The target was a SnoaL-like domain protein from Actinomycetes: MSPLRTPPAEHTATAAIGQLVTDWYRALDRHDPLPVLSALVTDDVVLHLPEGAVHGHSGLAQWYEAVTHRFFDEEHTLASLEVRLAAGPCAEVDLVVNWQTKVWQAPAARSTWLGFDAHQRWTVAHDGARWRIRTYTVTALAPMPGSPPL

The starting binder was a nanobody, numbered sequentially along its chain: QVQLVESGGGLVQAGGSLRLSCAASGFSFDFGTEAWFRRAPGKEREFVAAISGSRGKIYYTDSVKGRFTISRDHAKNTVSLQMNSLRPEDTAVYYCARDLGFFPLEFLDLMLYWGQGTRVTVSA

The predicted pose of the binder on its target:
């Protein structure tokens, strides 16, 4: 075989992980049905929120129910993404996502806008068919000017 | 399947005490906000007390400050409301509520999980 360079497995994996990140935030923005989110995570997923950890698919379901009942008009815009591949097909992901959303408490005449730059670190794992989120850590929520705190 | 079950309601004379308890089951987390609300006959449900976050910051509505004490026991997965110096206007159905995060007080009635309530009647 001539020394043609195929794209490295690293390039293909990085692109697939980038798509996983995109799919996750699109699902959150649309408030997709829970099975869409569940398909993107491992069975043993852990969400490390600022207030503590939530475990597994039952924890994901409880978290998702809470956030989708509270937040609407969500928009996540990816500001930065760095993928570091590791052995055994795993990767670490550092990202910053701008998250803007609204909350409303009936019977108020107006909703309240919230906006944050969320700093996150994920670990992701490949299950033989696709990359999935294994740990999801919010390391900081930096409020945008004018946003109330969470 | 998540569940919140209140207990400890009943009839008590003014000036008396009751301790309400709320047992939580089926939750995949042991943090967040736990709160008590009440609904008097003919009135809207109102906030009473909350304990929020891993550091356990406590909030009370003004009318119960100094008389009611909220506490939680992580080992028993319960939240309690000790109600002292009860008055007839404390008569209500008391509801336990729980949610994952700490939030500004103006959003506490957006809590996702609610118990069925326990009735407290304070006689003159």
């Amino acid at each position: 075989m001539s020394p043609l360079r195929t794209p490295p497995a690293e390039h293909t994996a990085t692109a697939a992980i980038g798509q996983l990140v995109t799919d996750w935030y699109r699902a959150l923005d649309r408030h997709d049905p829970l099975p869409v989110l569940s398909a993107l995570v491992t069975d043993d997923v852990v969400l490390h929120l600022p207030e503590g950890a939530v475990h597994g698919h039952s924890g994901l379901a409880q978290w998702y129910e809470a956030v989708t009942h509270r937040f609407f008009d969500e928009e996540h815009t990816l500001a930065s993404l760095e993928v570091r591949l590791a052995a055994g097909p795993c990767a670490e992901v550092d990202l910053v996502v701008n998250w803007q959303t609204k909350v409303w408490q009936a019977p108020a005449a107006r909703s309240t806008w919230l906006g944050f730059d969320a700093h996150q670190r994920w670990t992701v794992a490949h299950d033989g068919a696709r990359w999935r989120i294994r740990t999801y850590t919010v390391t900081a929520l930096a409020p945008m000017p004018g946003s109330p705190p969470l | 399947q998540v569940q919140l079950v209140e207990s400890g309601g009943g009839l008590v004379q003014a000036g008396g005490s009751l301790r309400l308890s709320c047992a939580a089951s089926g939750f995949s987390f042991d943090f967040g906000t736990e709160a008590w609300f009440r609904r008097a006959p003919g009135k809207e449900r109102e906030f009473v007390a909350a304990i929020s976050g891993s550091r356990g910051k406590i909030y009370y509505t003004d009318s119960v400050k100094g008389r009611f004490t909220i506490s939680r026991d992580h080992a028993k997965n319960t939240v309690s409301l000790q109600m002292n110096s009860l008055r007839p206007e404390d008569t209500a159905v008391y509801y336990c509520a729980r949610d994952l995060g700490f939030f500004p007080l103006e959003f506490l009635d957006l809590m996702l999980y609610w118990g069925q309530g326990t009735r407290v009647t304070v006689s003159a």

All structures and binding effects described here were computed, not measured.

The first step made F29P+D99E+D109T, one mutation in the binder's CDR1 loop and two in CDR3. The starting design had no reliable placement on the target, so the old residues had no assignable contacts. The triple substitution reduced predicted affinity. The variant could not be placed either, leaving no structural explanation, and the starting design remained the running best.

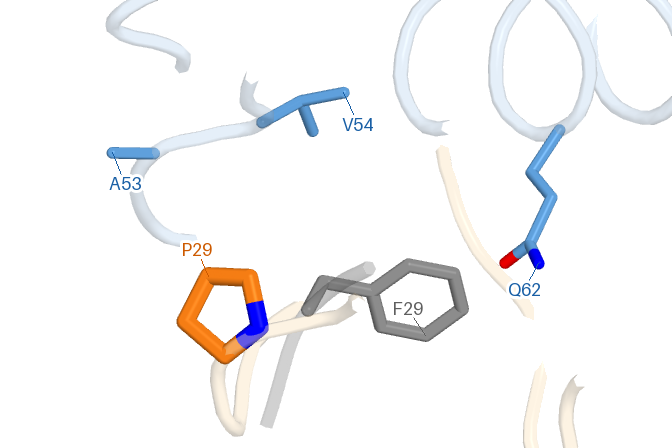
F29P is shown with the old side chain in gray, the new one in orange, and target Ala53, Val54 and Gln62 in blue. Each close-up shows one of several predicted models, with close polar atoms joined by dashes; the text goes by what most predictions agree on, which may be fewer bonds.

The second step, L100R, put a positive charge in place of a CDR3 leucine with no known partners. In this variant, the binder's modelled hold on the target was weaker. There was still no dependable pose to interpret, and the leucine stayed.

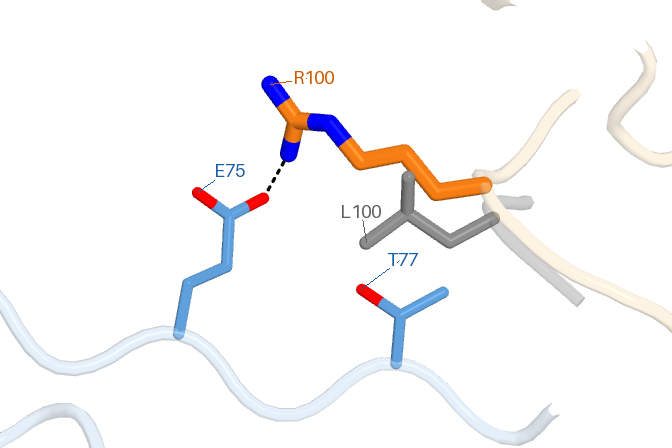
L100R is shown near target Glu75 and Thr77, with the old binder laid onto the new pose.

The third step, F102L, exchanged a CDR3 aromatic ring, likewise without defined contacts, for a smaller, branched side chain. For predicted binding, the mutation was highly beneficial. A credible pose emerged, with Leu102 against target Pro50, Glu51, Leu141 and Leu150. Leucine may have fitted this largely nonpolar patch more easily than the broad ring could. The variant became the running best.

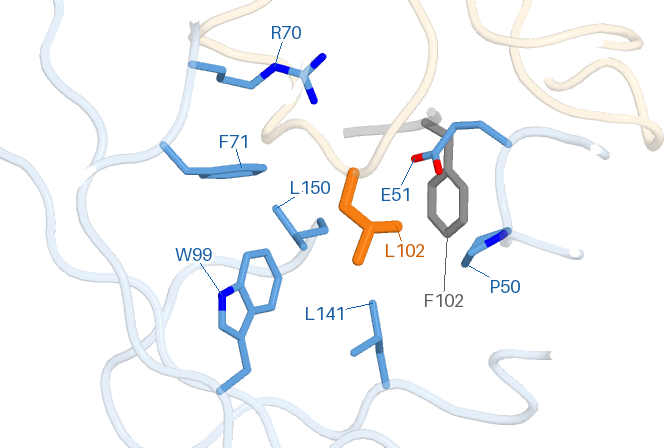
F102L is shown among target Pro50, Glu51, Leu141 and Leu150, with the old binder laid onto the new pose.

Next came S28D in CDR1. Binder Ser28 touched and hydrogen-bonded to target Ser58, while its backbone bonded to target Gln62 and the backbone of His55. Here the mutation lowered computed binding and was set aside. Aspartate kept all those interactions, so the contacts did not explain the decline.

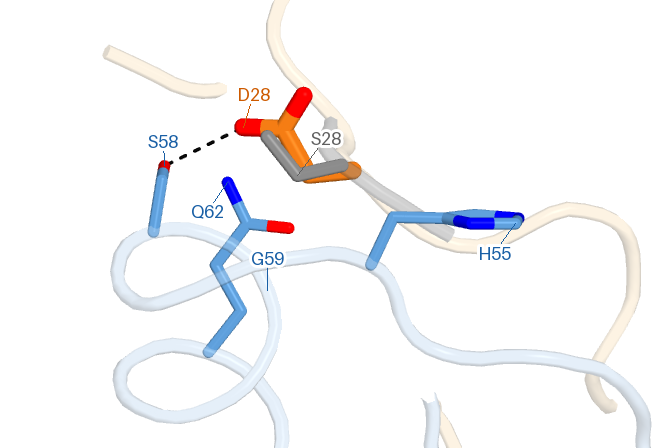
S28D is shown beside target His55, Ser58, Gly59 and Gln62.

The fifth step was R55E+G101P. Binder Arg55, in CDR2, had no lasting contact, while Gly101, in CDR3, only grazed target Glu51 and Arg70. The double substitution reduced expected affinity and was dropped. Pro101 merely brushed Glu51, which lost its backbone hydrogen bond with binder Gly32 and its packing with binder Leu100. A stiffened loop or repulsion between glutamates could have been responsible, but the two were not separated.

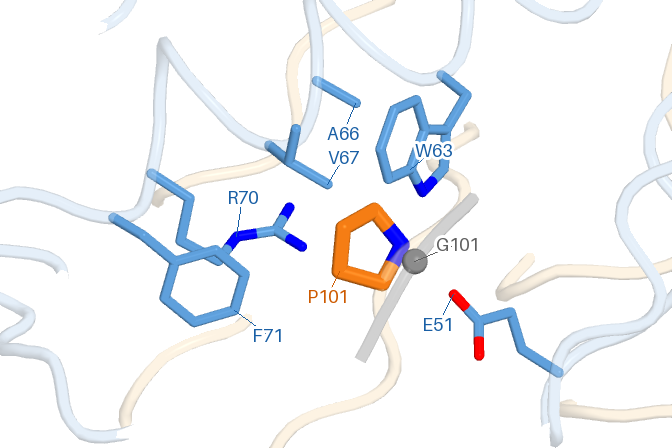
G101P is shown with target Glu51, Trp63, Ala66, Val67, Arg70 and Phe71.

The sixth step, F107Y, added a hydroxyl to a CDR3 ring that rested on target Val103, Gln105 and Thr112. In this variant, the predicted hold was far weaker, and phenylalanine stayed. The binder no longer settled into a reliable pose. Perhaps the loop, as it then stood, could not offer the hydroxyl a hydrogen-bonding partner.

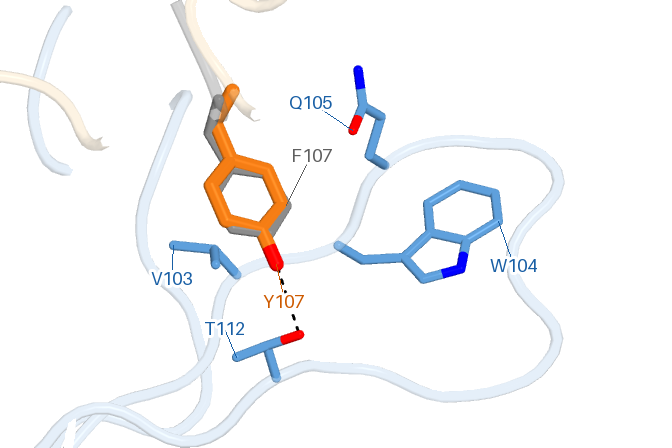
F107Y is shown with target Val103, Trp104, Gln105 and Thr112.

The seventh step combined S28D+L100F. Binder Ser28 engaged target His55, Ser58 and Gln62; Leu100 lay against target Glu51, Gly52, Val54 and Trp63, its backbone bonding to Arg70. For modelled binding, the pair was detrimental and was not kept. The pose became uncertain. Since S28D alone had preserved it, the bulkier ring at position 100 was the likelier source of that disruption.

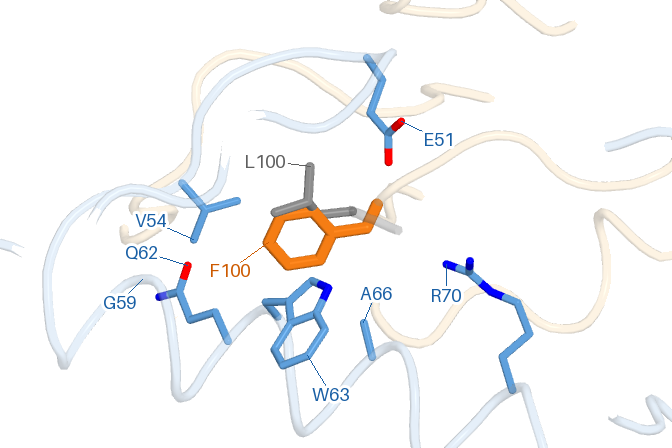
L100F is shown among target Glu51, Val54, Trp63, Ala66 and Arg70.

The eighth step made S28D+L100P+F107Y, altering those same two sites along with the binder ring that lay on target Val103, Gln105 and Thr112. Here the combination raised predicted binding, and all three mutations entered the running best. Asp28 retained the serine's contacts, Pro100 sat against target Trp63 and Ala66, and Tyr107 kept the ring's packing while adding a hydrogen bond to target Thr112. S28D and F107Y had each been unfavorable alone, so proline may have reshaped CDR3 to accommodate the hydroxyl. L100P was never tried singly, however, and the gain belonged to the set.

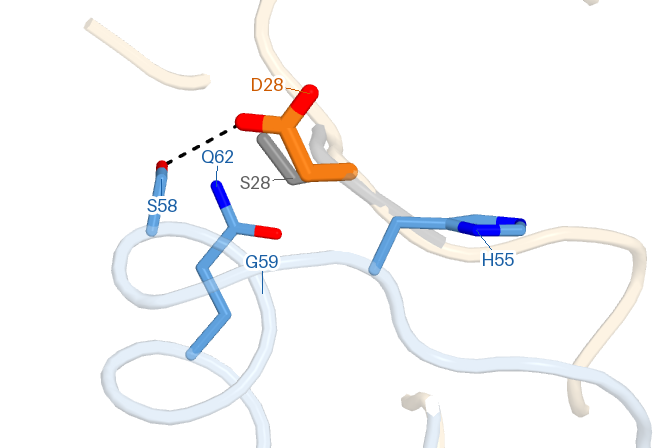
S28D is shown with target His55, Ser58, Gly59 and Gln62.

The ninth step, L112I, moved the branch point of a CDR3 side chain lying along target helix residues Glu65, Ala66 and His69. The substitution reduced computed affinity, and the running best kept leucine. Isoleucine touched the same residues, so the contacts offered no explanation.

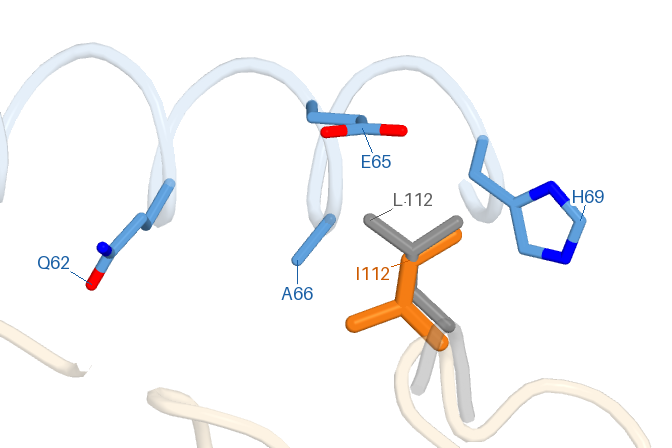
L112I is shown against target Gln62, Glu65, Ala66 and His69.

The tenth step applied G101P alone, at the binder glycine that skimmed target Glu51 and Arg70. In this variant, the modelled hold was stronger, and the mutation was carried forward. Pro101 packed against target Leu49, Glu51, Gly52 and Val54. Binder Phe29 reached target Gln62, while binder Leu102 left Pro50, Glu51 and Leu150 for the target's Ala66 and Val67. Proline probably supplied nonpolar surface and restrained the loop. The contrast with the fifth step could have reflected the retained Arg55 or the intervening binder mutations, notably the adjacent Pro100.

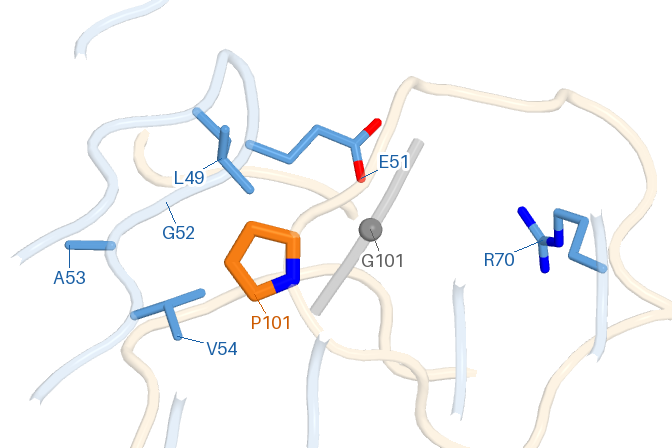
G101P is shown beside target Leu49, Glu51, Gly52 and Val54.

The eleventh step, D28N, removed the charge from the binder residue bonded to target His55, Ser58 and Gln62. For predicted binding, it was severely detrimental, and aspartate stayed. No trustworthy pose remained. Replacing an acceptor oxygen with a donor group may have upset the bond to Ser58. Charge alone was an incomplete explanation, since neutral serine had outperformed aspartate in an earlier background.

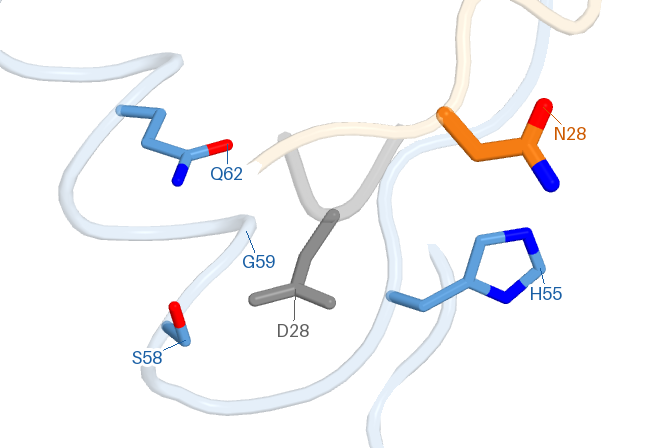
D28N is shown near target His55, Ser58 and Gln62, with the variant laid onto the earlier design's pose.

The twelfth step paired S52A+L112I. Binder Ser52, in CDR2, made glancing contact with target Glu51, and Leu112 by then touched target Glu65 and Ala66. Here the pair raised expected binding and joined the running best. Ala52 had no persistent contact, while Ile112 added target His69. Binder Ser54 gained hydrogen bonds to target Glu51, as did the backbone of binder Pro104 to target Arg70, although binder Pro101 and Leu102 lost their packing on Glu51 and Val67, respectively. Alanine may have helped indirectly by letting CDR2 resettle, but neither mutation was isolated in this background.

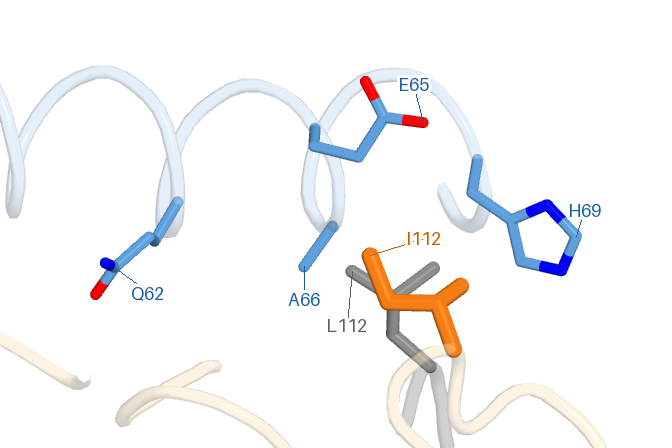
L112I is shown alongside target Gln62, Glu65, Ala66 and His69.

The thirteenth step, P101L, replaced the binder proline resting on target Leu49, Gly52 and Val54. The substitution reduced predicted affinity and was discarded. Leucine lay instead against target Ala66, Val67, Arg70 and Phe71. Binder Gly32 and Leu102 regained contact with target Glu51, and binder Phe103 met Arg70, but binder Ser54 lost its hydrogen bonds to Glu51. The new packing apparently did not repay the loss of those bonds and of proline's fit against the target strands.

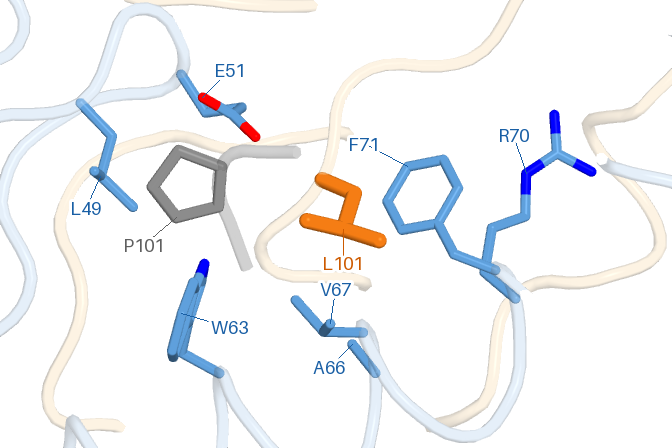
P101L is shown among target Leu49, Glu51, Ala66, Val67, Arg70 and Phe71.

The fourteenth step was P104D. This CDR3 proline nestled against target Phe71, Leu114 and Leu150, with its backbone bonded to Arg70. In the variant, the computed hold was far weaker, so proline was retained. Aspartate preserved the backbone bond but none of the packing. Target Glu51 also lost hydrogen bonds with binder Ser54 and a salt bridge with binder Arg55. A carboxylate, costly to strip of water, was probably ill suited to this hydrophobic patch.

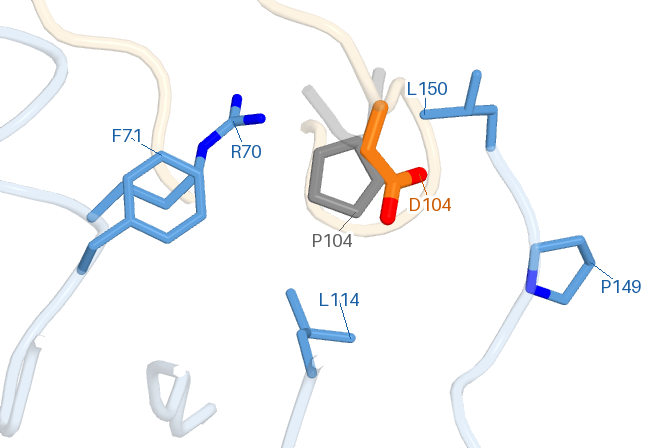
P104D is shown with target Arg70, Phe71, Leu114, Pro149 and Leu150.

The fifteenth step, E106D, shortened an acidic CDR3 side chain that only brushed target Gln105 and Leu150. For predicted binding, it was roughly neutral, and the running best stood. Asp106 made no stable contact, though the backbone of binder Arg55 gained a hydrogen bond to target Glu51. Position 106 seemed too peripheral for the length of its acid to matter much.

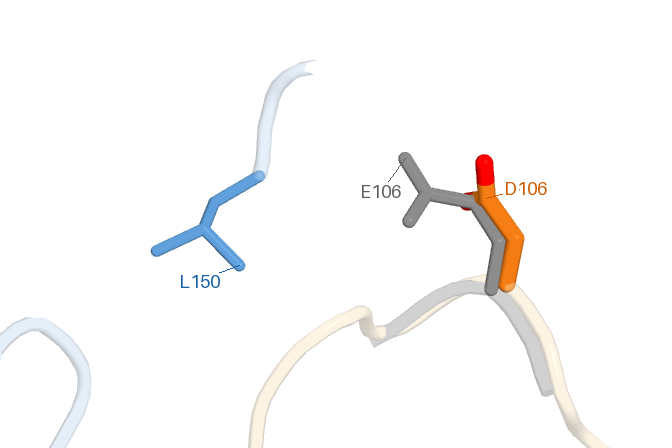
E106D is shown near target Leu150.

The best design overall came from the twelfth step and carried S28D+S52A+L100P+G101P+F102L+F107Y+L112I. It had a confidently modelled interface and was predicted to bind far better than the start.

Its sequence was: QVQLVESGGGLVQAGGSLRLSCAASGFDFDFGTEAWFRRAPGKEREFVAAIAGSRGKIYYTDSVKGRFTISRDHAKNTVSLQMNSLRPEDTAVYYCARDPPLFPLEYLDLMIYWGQGTRVTVSA

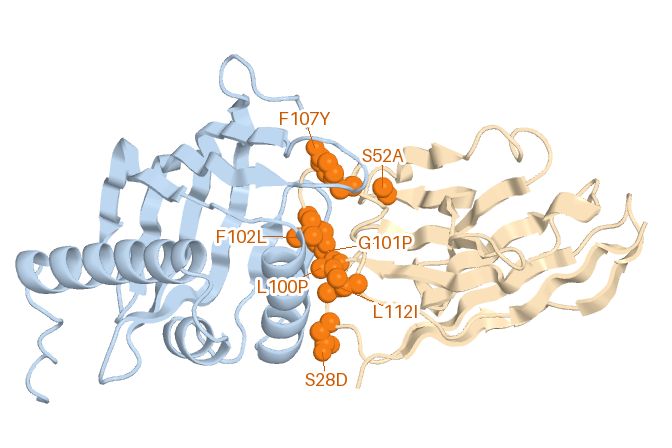
The final complex is shown with the target in pale blue, the binder in pale orange, and side chains that differ from the start as orange spheres.

Taken together, the predictions favored a restrained, nonpolar CDR3 core. Binder Pro100 covered target Trp63 and Ala66, Pro101 met the strand residues Leu49, Gly52 and Val54, and aliphatic Leu102 lay on Ala66 and Arg70. Binder Phe103 and Pro104 shared the hydrophobic surface formed by target Pro50, Phe71, Leu114, Leu141 and Leu150. Further along the loop, aromatic Tyr107 rested on target Val103 and Gln105, and branched Ile112 on the target helix.

Polar anchors accompanied that packing in the favored design. In CDR1, Asp28 and Asp30 paired their backbones with target His55 and Ala53, and Asp28 also bonded to Ser58. In CDR2, the hydroxyl of Ser54 and the positive charge of Arg55 held target Glu51, while binder Asp99 formed a salt bridge with target Arg70.

The predictions disfavored aspartate at binder position 104, asparagine at 28, phenylalanine at 102, leucine at 101, and arginine or probably phenylalanine at 100. Asp28, Tyr107 and Ile112 entered the design only in combinations, and Pro101 only after its surroundings had changed, so the models supported keeping these residues together rather than transplanting them singly.